# Nanobody edits against a *Ruminococcus bicirculans* leucine-rich repeat domain-containing protein

Target sequence, possibly a single domain of the protein: MNSIFIYKKINGEVIITGLQEGVAETAIEIPETIENMPVVEIGPKAFEFSTITDIKIGINIRKIEKEAFAHCRKLNSVTWNCKCNAIPDKCFYRCTELKKFDFTAIKRVGQYAFGESGLQEVYIPQNIEMIGDGAFNICSELHSVTWN

Starting nanobody (VHH), numbered sequentially along the chain: QVQLVETGGGLVQTGGSLRLSCKASGRTFIILAMGWFRQAPGKERDFVAKILWYDGSTTYADSVKGRFTISRDNASNMVYLLMNNLKPEDTAVYYCAAQVLERQPGGDFLRKEYWGQGTQVTVSS

Predicted structure:
């Protein structure tokens, strides 16, 4: 067994579809390659309901699918190292421990992308082109922000 | 549906000062950036200054650096341009511009760009 990930191999590229059962690690890094093939996509619901606390998105990722991290109730740290500029629908839906997110690389935020999440403050950069309906559906927590 | 209303233009002597103001108003929008452009007769519209809403960082055209200051008031959706040491070359119509996220039917916010009608600044010799 050479990987903690469940994945597909398509045309010399890798799509992550989940974590193997029994994975003890909660701080997860999506690698640049698996089996010497680039890891380019995180599939629909790939980490849905995972107990992960930290995720680092691999540099070769160009697409993240809907609900990829939905219901990751312990997720509190996301490192967005990829050139993907879109957060898909419900990507972090109900990530109740996710207090902040760096939007500097993001152009589009999907519907309900952070719905019912723990976000406390949001800084919206100039590059944002679209924010989907309900993307920050817990605005009351944003309103009670401890802004410096 | 966002409206930009400019004030503060007028006639001033070389070396003088003016302060332009612009208020953004309308339904359900989030300002991303505001700025000023200018257009002299027979010329293209030129960038003057911009301020980013989230952190207040500023950018200026080289021709106005050190003389002009852009600032903002987040609470009132106002942007200001303080113009010091004015020169005849600064004579132009000055336009306020805003980049916003505007709520659409269906709830999505989309990026839109709005312009004011312009205010004349005339710098006499």
């Amino acid at each position: 067994m050479n990987s903690i990930f469940i994945y597909k191999k398509i045309n010399g590229e890798v799509i992550i579809t989940g974590l193997q059962e029994g994975v003890a690690e909660t701080a997860i890094e999506i690698p640049e390659t698996i089996e010497n093939m680039p890891v380019v996509e995180i599939g629909p619901k790939a980490f849905e309901f995972s107990t992960i606390t930290d995720i680092k998105i691999g540099i070769n990722i160009r697409k993240i699918e809907k609900e990829a991290f939905a219901h990751c109730r312990k997720l509190n740290s996301v490192t967005w190292n990829c050139k993907c500029n879109a957060i898909p629908d419900k990507c972090f839906y109900r990530c109740t421990e996710l207090k902040k997110f760096d939007f500097t690389a993001i152009k589009r935020v999907g519907q309900y992308a952070f719905g019912e999440s723990g976000l406390q403050e949001v800084y919206i950069p100039q590059n944002i082109e679209m924010i989907g309906d309900g993307a920050f559906n817990i605005c009351s927590e944003l309103h009670s922000v401890t802004w410096n | 549906q966002v409206q930009l209303v400019e004030t503060g233009g007028g006639l001033v002597q070389t070396g003088g000062s003016l302060r332009l103001s612009c208020k953004a108003s309308g339904r359900t929008f989030i300002i991303l950036a505001m700025g000023w452009f200018r257009q002299a007769p027979g010329k293209e519209r030129d960038f003057v200054a911009k301020i980013l809403w989230y952190d207040g960082s500023t950018t200026y055209a080289d021709s106005v650096k050190g003389r002009f200051t852009i600032s903002r008031d987040n609470a009132s959706n106002m942007v200001y341009l303080l113009m010091n040491n004015l020169k005849p070359e600064d004579t132009a119509v000055y336009y306020c511009a805003a980049q916003v996220l505007e709520r659409q039917p269906g709830g999505d916010f989309l990026r839109k760009e709005y312009w004011g009608q312009g205010t004349q600044v005339t710098v006499s010799s």

All structures and binding outcomes here are predictions from modeled interfaces, not measurements.

## Step 1: Y54F/L110V/R111F

Y54F/L110V/R111F lowered computed binding, so the starting design remained the template. Y54 in CDR2 had rested against target I124 and P125, and L110 in CDR3 against target M130. Binder R111 had hydrogen-bonded to the backbone of target Q126 and paired, backbone to backbone, with target E129. The variant could not be placed reliably. Phenylalanine lacks arginine's side-chain hydrogen-bond donors, one possible cost among the three edits.

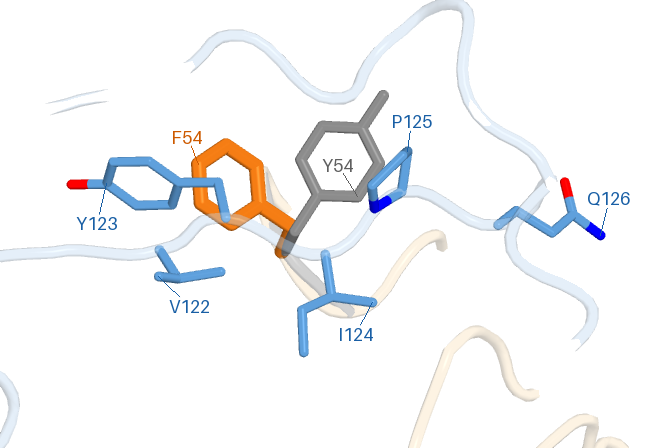
Y54F overlaid on the template pose, with the old side chain gray, the new one orange and target residues V122 to Q126 blue. These views use one predicted model apiece and draw its polar contacts as dashes; some don't hold up in repeat predictions, and the text doesn't count them.

## Step 2: D55N/Q104E/K112F

D55N/Q104E/K112F was predicted to be deleterious and was dropped. Neither D55 in CDR2 nor Q104 and K112 in CDR3 had touched the target consistently, yet the variant's pose was uncertain. The contacts did not explain this result.

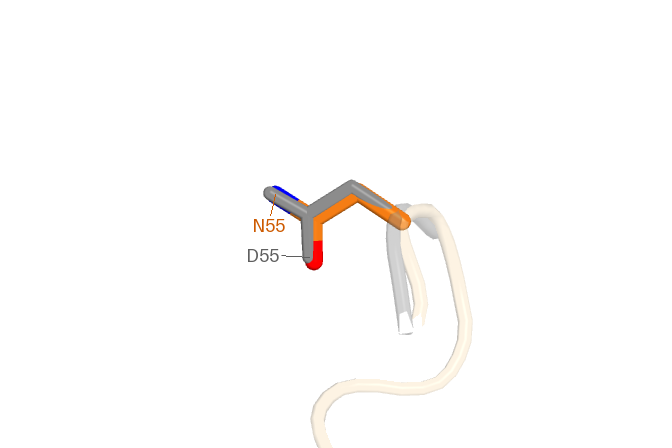
D55N overlaid on the template pose, with no target residue near enough to draw.

## Step 3: L32I/L101F/D108Q

L32I/L101F/D108Q ranked far higher and became the template. In CDR1, L32 had only grazed target I124, P125, Q126 and I128, whereas I32 packed against target W147 and N148. In CDR3, F101 kept leucine's contacts with target I128 and I131 and added I124 and W147, suggesting that the larger ring covered this hydrophobic patch better. Q108 exchanged aspartate's hydrogen bonds to target Q111 and the D133 backbone for packing against target M130 and G132.

The pose also shifted. Binder Y54 left target P125 and reached T146, while binder L52 and Q99 lost their contacts with target Q126. Binder R111 gained packing against that glutamine and a hydrogen bond to the target P125 backbone. No single edit could be credited.

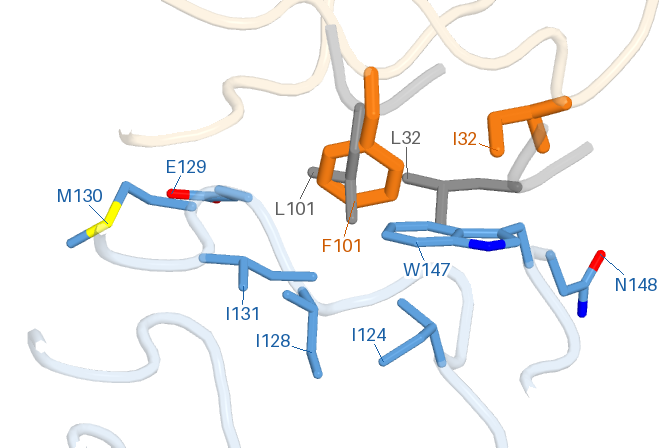
L101F and L32I beside target I124, I128, I131, W147 and N148.

## Step 4: I32L/Q108I/F109Y

With I32L/Q108I/F109Y, computed binding went down sharply, and the template was kept. Binder I32 had contacted target W147 and N148, Q108 had lain against target M130 and G132, and F109 in CDR3 had shared a backbone hydrogen bond with target I131. No dependable pose emerged. Tyrosine could in principle make the same backbone bond, so altered side-chain shape or polarity at any of the three sites seemed a likelier cause.

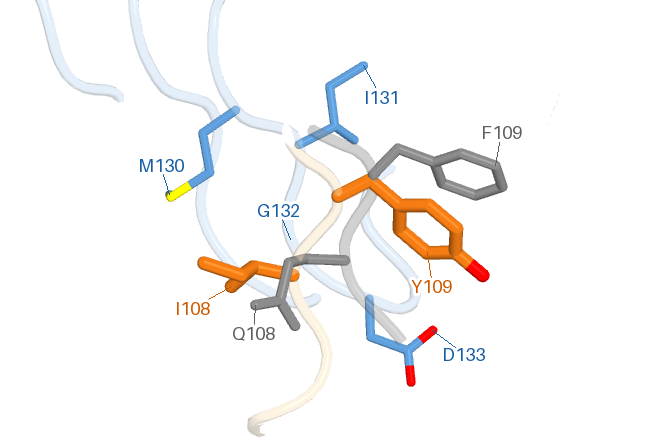
Q108I and F109Y beside target M130, I131, G132 and D133.

## Step 5: L52I/F101I

L52I/F101I was predicted to destabilize the complex strongly and was discarded. L52 in CDR2 had only brushed target N148, but F101 had spanned target I124, I128, I131 and W147. The new contacts were unresolved, though a smaller, branched isoleucine would plausibly cover less of that patch.

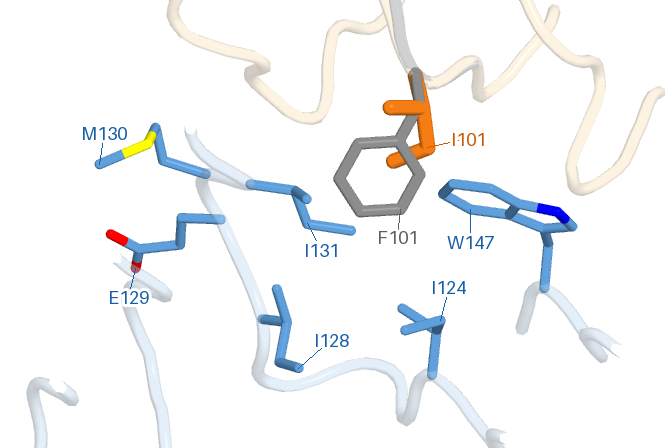
F101I overlaid on the template pose near target I124, I128, I131 and W147.

## Step 6: I32L/F101L

I32L/F101L ranked far lower and was not retained. It restored both starting leucines, replacing residues that had packed against target W147, and left no well-defined pose. Q108 was still present, so it could not sustain the step 3 gain alone. The template apparently depended on I32, F101 or both.

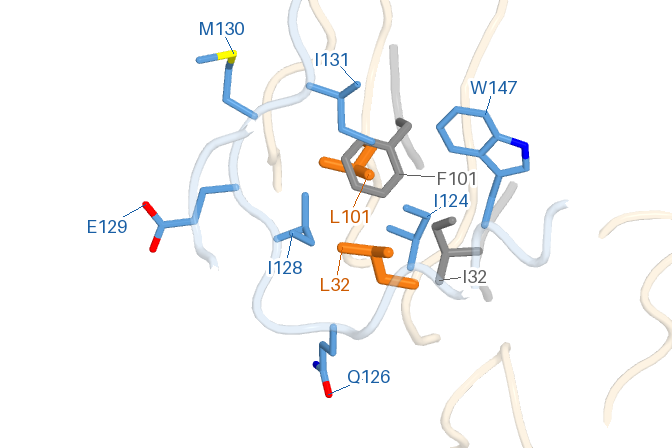
F101L and I32L beside target I124, Q126, I128, I131 and W147.

## Step 7: G107A/F109G

Computed binding fell steeply with G107A/F109G, leaving the template unchanged. G107 in CDR3 had skimmed target D133, and the F109 backbone had bonded to target I131. The variant's placement was unreliable. Glycine at 109 may have loosened the bonded segment, or alanine at 107 may have restricted the loop's turn.

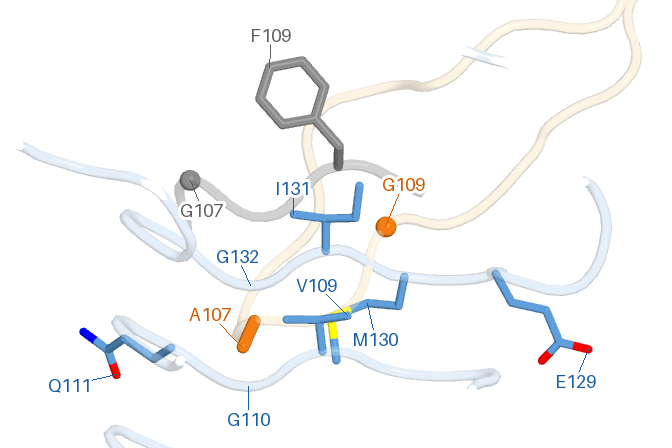
F109G and G107A overlaid on the template pose near target Q111, M130, I131 and G132.

## Step 8: R103H/Q108H/F109W

R103H/Q108H/F109W ranked lower and was set aside. Binder H108 still packed against target M130 and G132, and W109 preserved the backbone bond to target I131. However, R103 in CDR3 had formed a salt bridge with target D133, and the shorter, mostly uncharged histidine made no lasting contact. Losing that charge pair was the most evident explanation, although it was not tested alone.

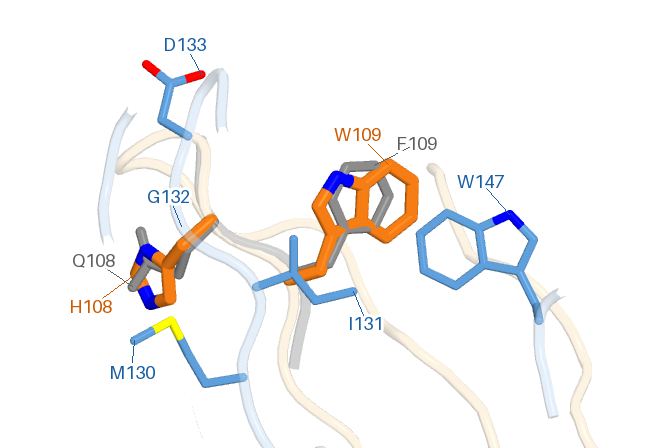
Q108H and F109W beside target M130, I131, G132, D133 and W147.

## Step 9: Y54V/R103Q/G107Y

Y54V/R103Q/G107Y was predicted to be strongly deleterious, so the template stood. Binder Y54 had leaned on target T146 and N148, while R103 and, marginally, G107 had met target D133. Without a trustworthy pose, several causes remained possible: valine's shorter reach, glutamine's lack of charge or tyrosine's bulk at a glycine site.

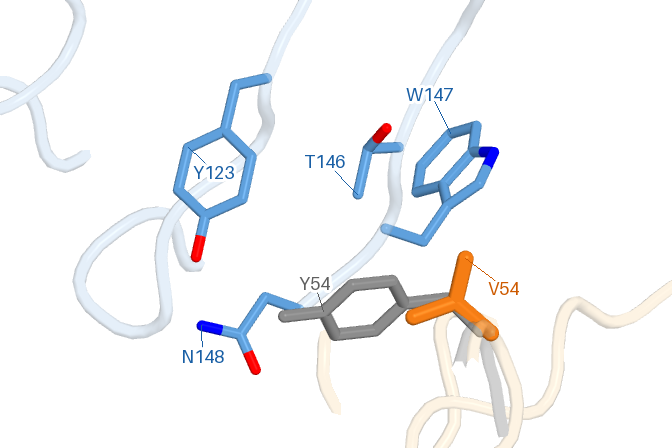
Y54V overlaid on the template pose near target Y123, T146, W147 and N148.

## Step 10: Y54M/F109K/R111V

Y54M/F109K/R111V sent computed binding far down and was dropped. In the template, R111 had hydrogen-bonded to the backbone of target P125, Q126, I128 and N148, a network that valine's side chain cannot supply. The binder also lost aromatic rings at 54, beside target T146, and at 109, whose backbone had paired with target I131. Replacement contacts could not be assigned.

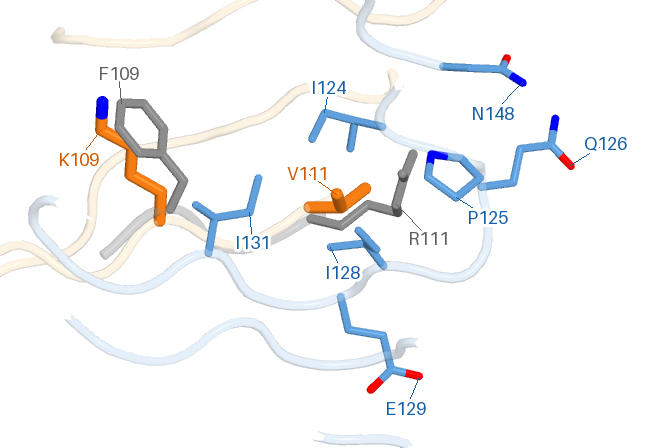
R111V and F109K overlaid on the template pose near target P125, Q126, I128, I131 and N148.

## Step 11: I32Y/L110K/R111L

For I32Y/L110K/R111L, the prediction was a greatly destabilized complex, and the template was kept. The model gave no clear pose. Leucine, like valine, lacks the donors that R111 had offered the target backbone. Lysine also put a charge where L110 had packed against target M130, and tyrosine at 32 may have crowded target W147 and N148.

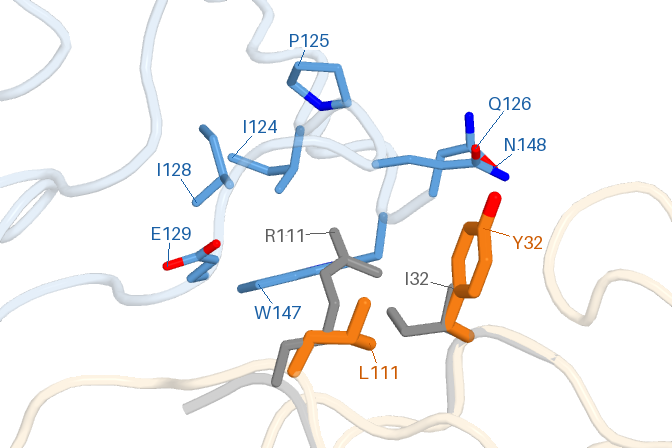
R111L and I32Y overlaid on the template pose near target P125, Q126, E129, W147 and N148.

## Step 12: F101T/G107P

F101T/G107P ranked far below the template and was discarded. Its binding geometry was uncertain. Small, polar threonine was probably a poor substitute for F101 among the target's isoleucines and W147. Proline may also have constrained the loop where G107 had passed target D133.

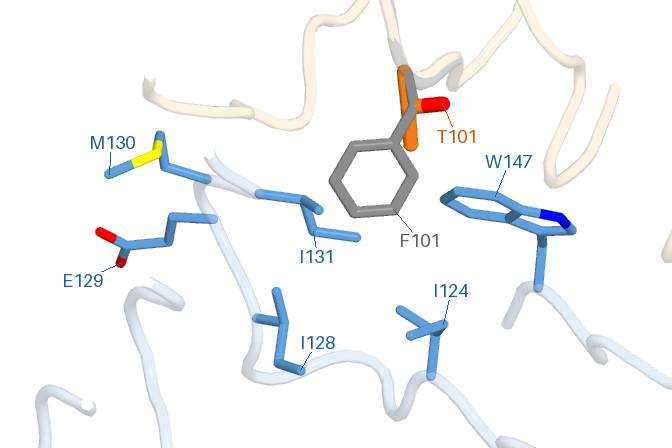
F101T overlaid on the template pose near target I124, I128, I131 and W147.

## Step 13: I30V/F101Y

After I30V/F101Y, computed binding was much lower, and neither edit was kept. I30 in CDR1 and F101 had both contacted target W147. Although both edits were conservative, the variant had no reliable pose. Tyrosine's hydroxyl may have been costly to bury in the hydrophobic patch, or valine may have fallen short of the tryptophan.

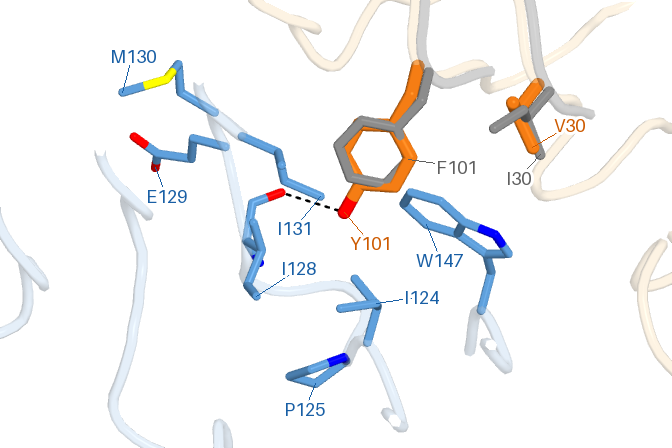
F101Y and I30V beside target I124, I128, I131 and W147.

## Step 14: I30G/F109L

I30G/F109L was predicted to be highly deleterious and was not carried forward. Glycine removed the side chain that had met target W147, and leucine replaced the ring on the residue bonded to target I131. Either could have weakened the predicted interface, and the pose was too uncertain to separate them.

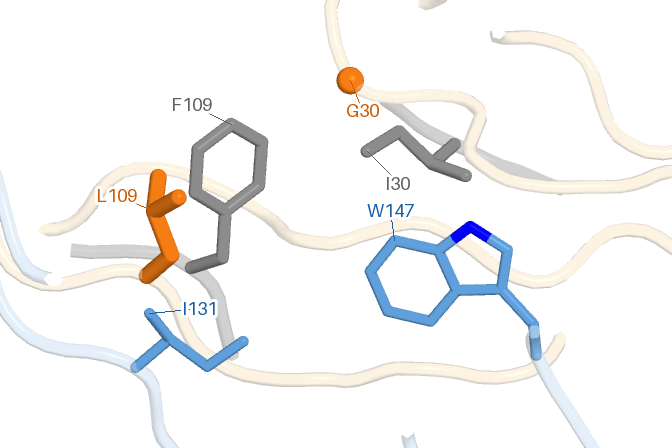
F109L and I30G beside target I131 and W147.

## Step 15: G106F/G107H/F109Y

G106F/G107H/F109Y ranked much lower, leaving the template in place. Both CDR3 glycines had made only glancing contact with target D133, so they may have mattered more for loop shape than for packing. No convincing pose was found. As in step 4, tyrosine at the position paired with target I131 came with other edits, and its own effect stayed unknown.

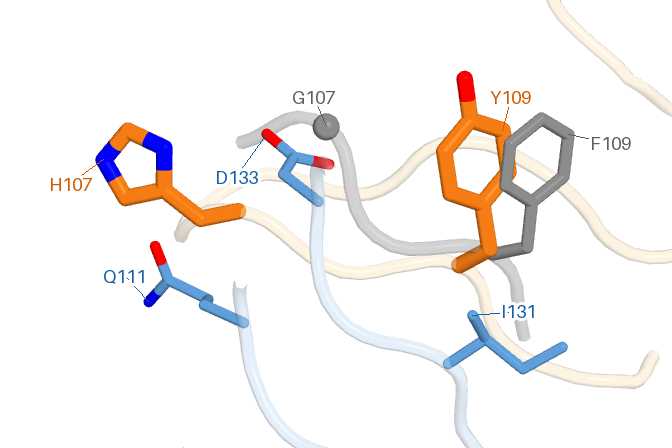
F109Y and G107H beside target Q111, I131 and D133.

## Step 16: I32V/F101G/G106F

Computed binding dropped heavily with I32V/F101G/G106F, which was set aside. The edits shortened the binder side chain beside target W147 and N148, deleted the F101 ring and added bulk near target D133. The new contacts were undetermined, but uncovering the hydrophobic patch was a plausible cause.

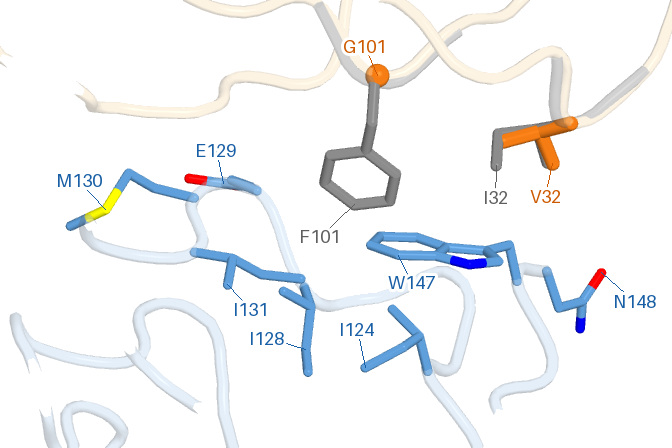
F101G and I32V overlaid on the template pose near target I124, I128, I131, W147 and N148.

## Step 17: I32T/F109W

I32T/F109W was predicted to stabilize the complex greatly and became the template. T32, branched like isoleucine but smaller and more polar, kept the packing against target W147 and N148. W109 retained the backbone bond to target I131 and also reached target W147, plausibly through its larger ring system. In step 8, W109 had lacked that contact in a lower-ranked variant, so any benefit may have depended on the surrounding residues. Neither edit was tested alone.

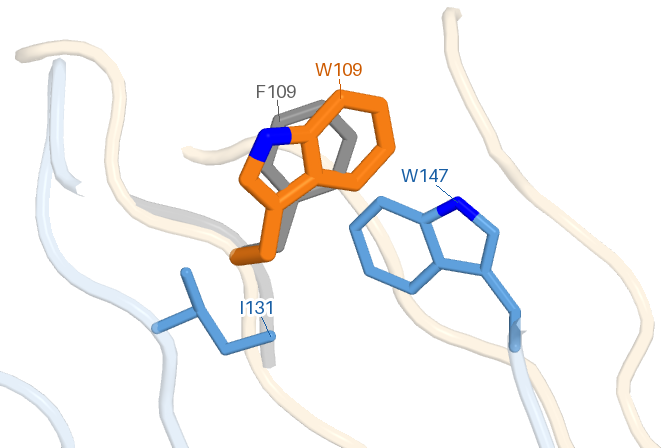
F109W beside target I131 and W147.

## Resulting design: L32T/L101F/D108Q/F109W

The step 17 design was the best overall, ranking far above the start with a confidently modeled interface.

Final sequence: QVQLVETGGGLVQTGGSLRLSCKASGRTFIITAMGWFRQAPGKERDFVAKILWYDGSTTYADSVKGRFTISRDNASNMVYLLMNNLKPEDTAVYYCAAQVFERQPGGQWLRKEYWGQGTQVTVSS

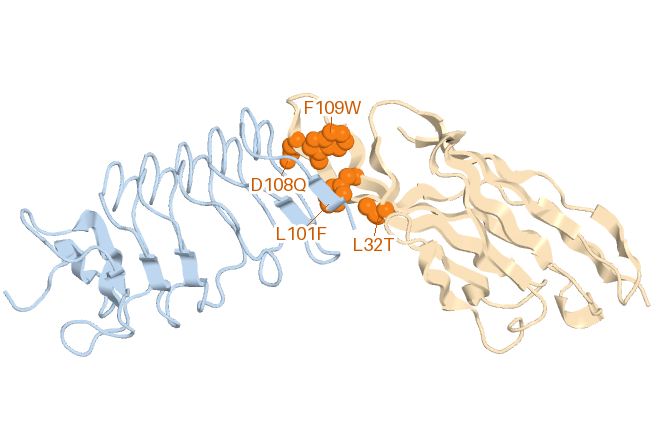
The final complex, with the target pale blue, the binder pale orange and side chains that differ from the start as orange spheres.

## What the predictions favor

The predictions favored covering target I124, I128, I131 and W147 with phenylalanine at binder 101. Around target W147, they favored binder I30, a compact branched residue at 32 and a large aromatic at 109, with T32 and W109 the best pairing tried. Binder Y54, Q108 and L110 added packing against target T146, G132 and M130, respectively.

The favored polar contacts were binder R111 donating hydrogen bonds to the target backbone, binder R103 pairing with target D133, and backbone bonds from binder 109 and 111 to target I131 and E129.

The predictions disfavored variants that put smaller or more polar residues at binder 101, replaced either arginine, shortened I30 or added side chains at G106 and G107. Because every step combined edits, these preferences for individual positions remain inferences.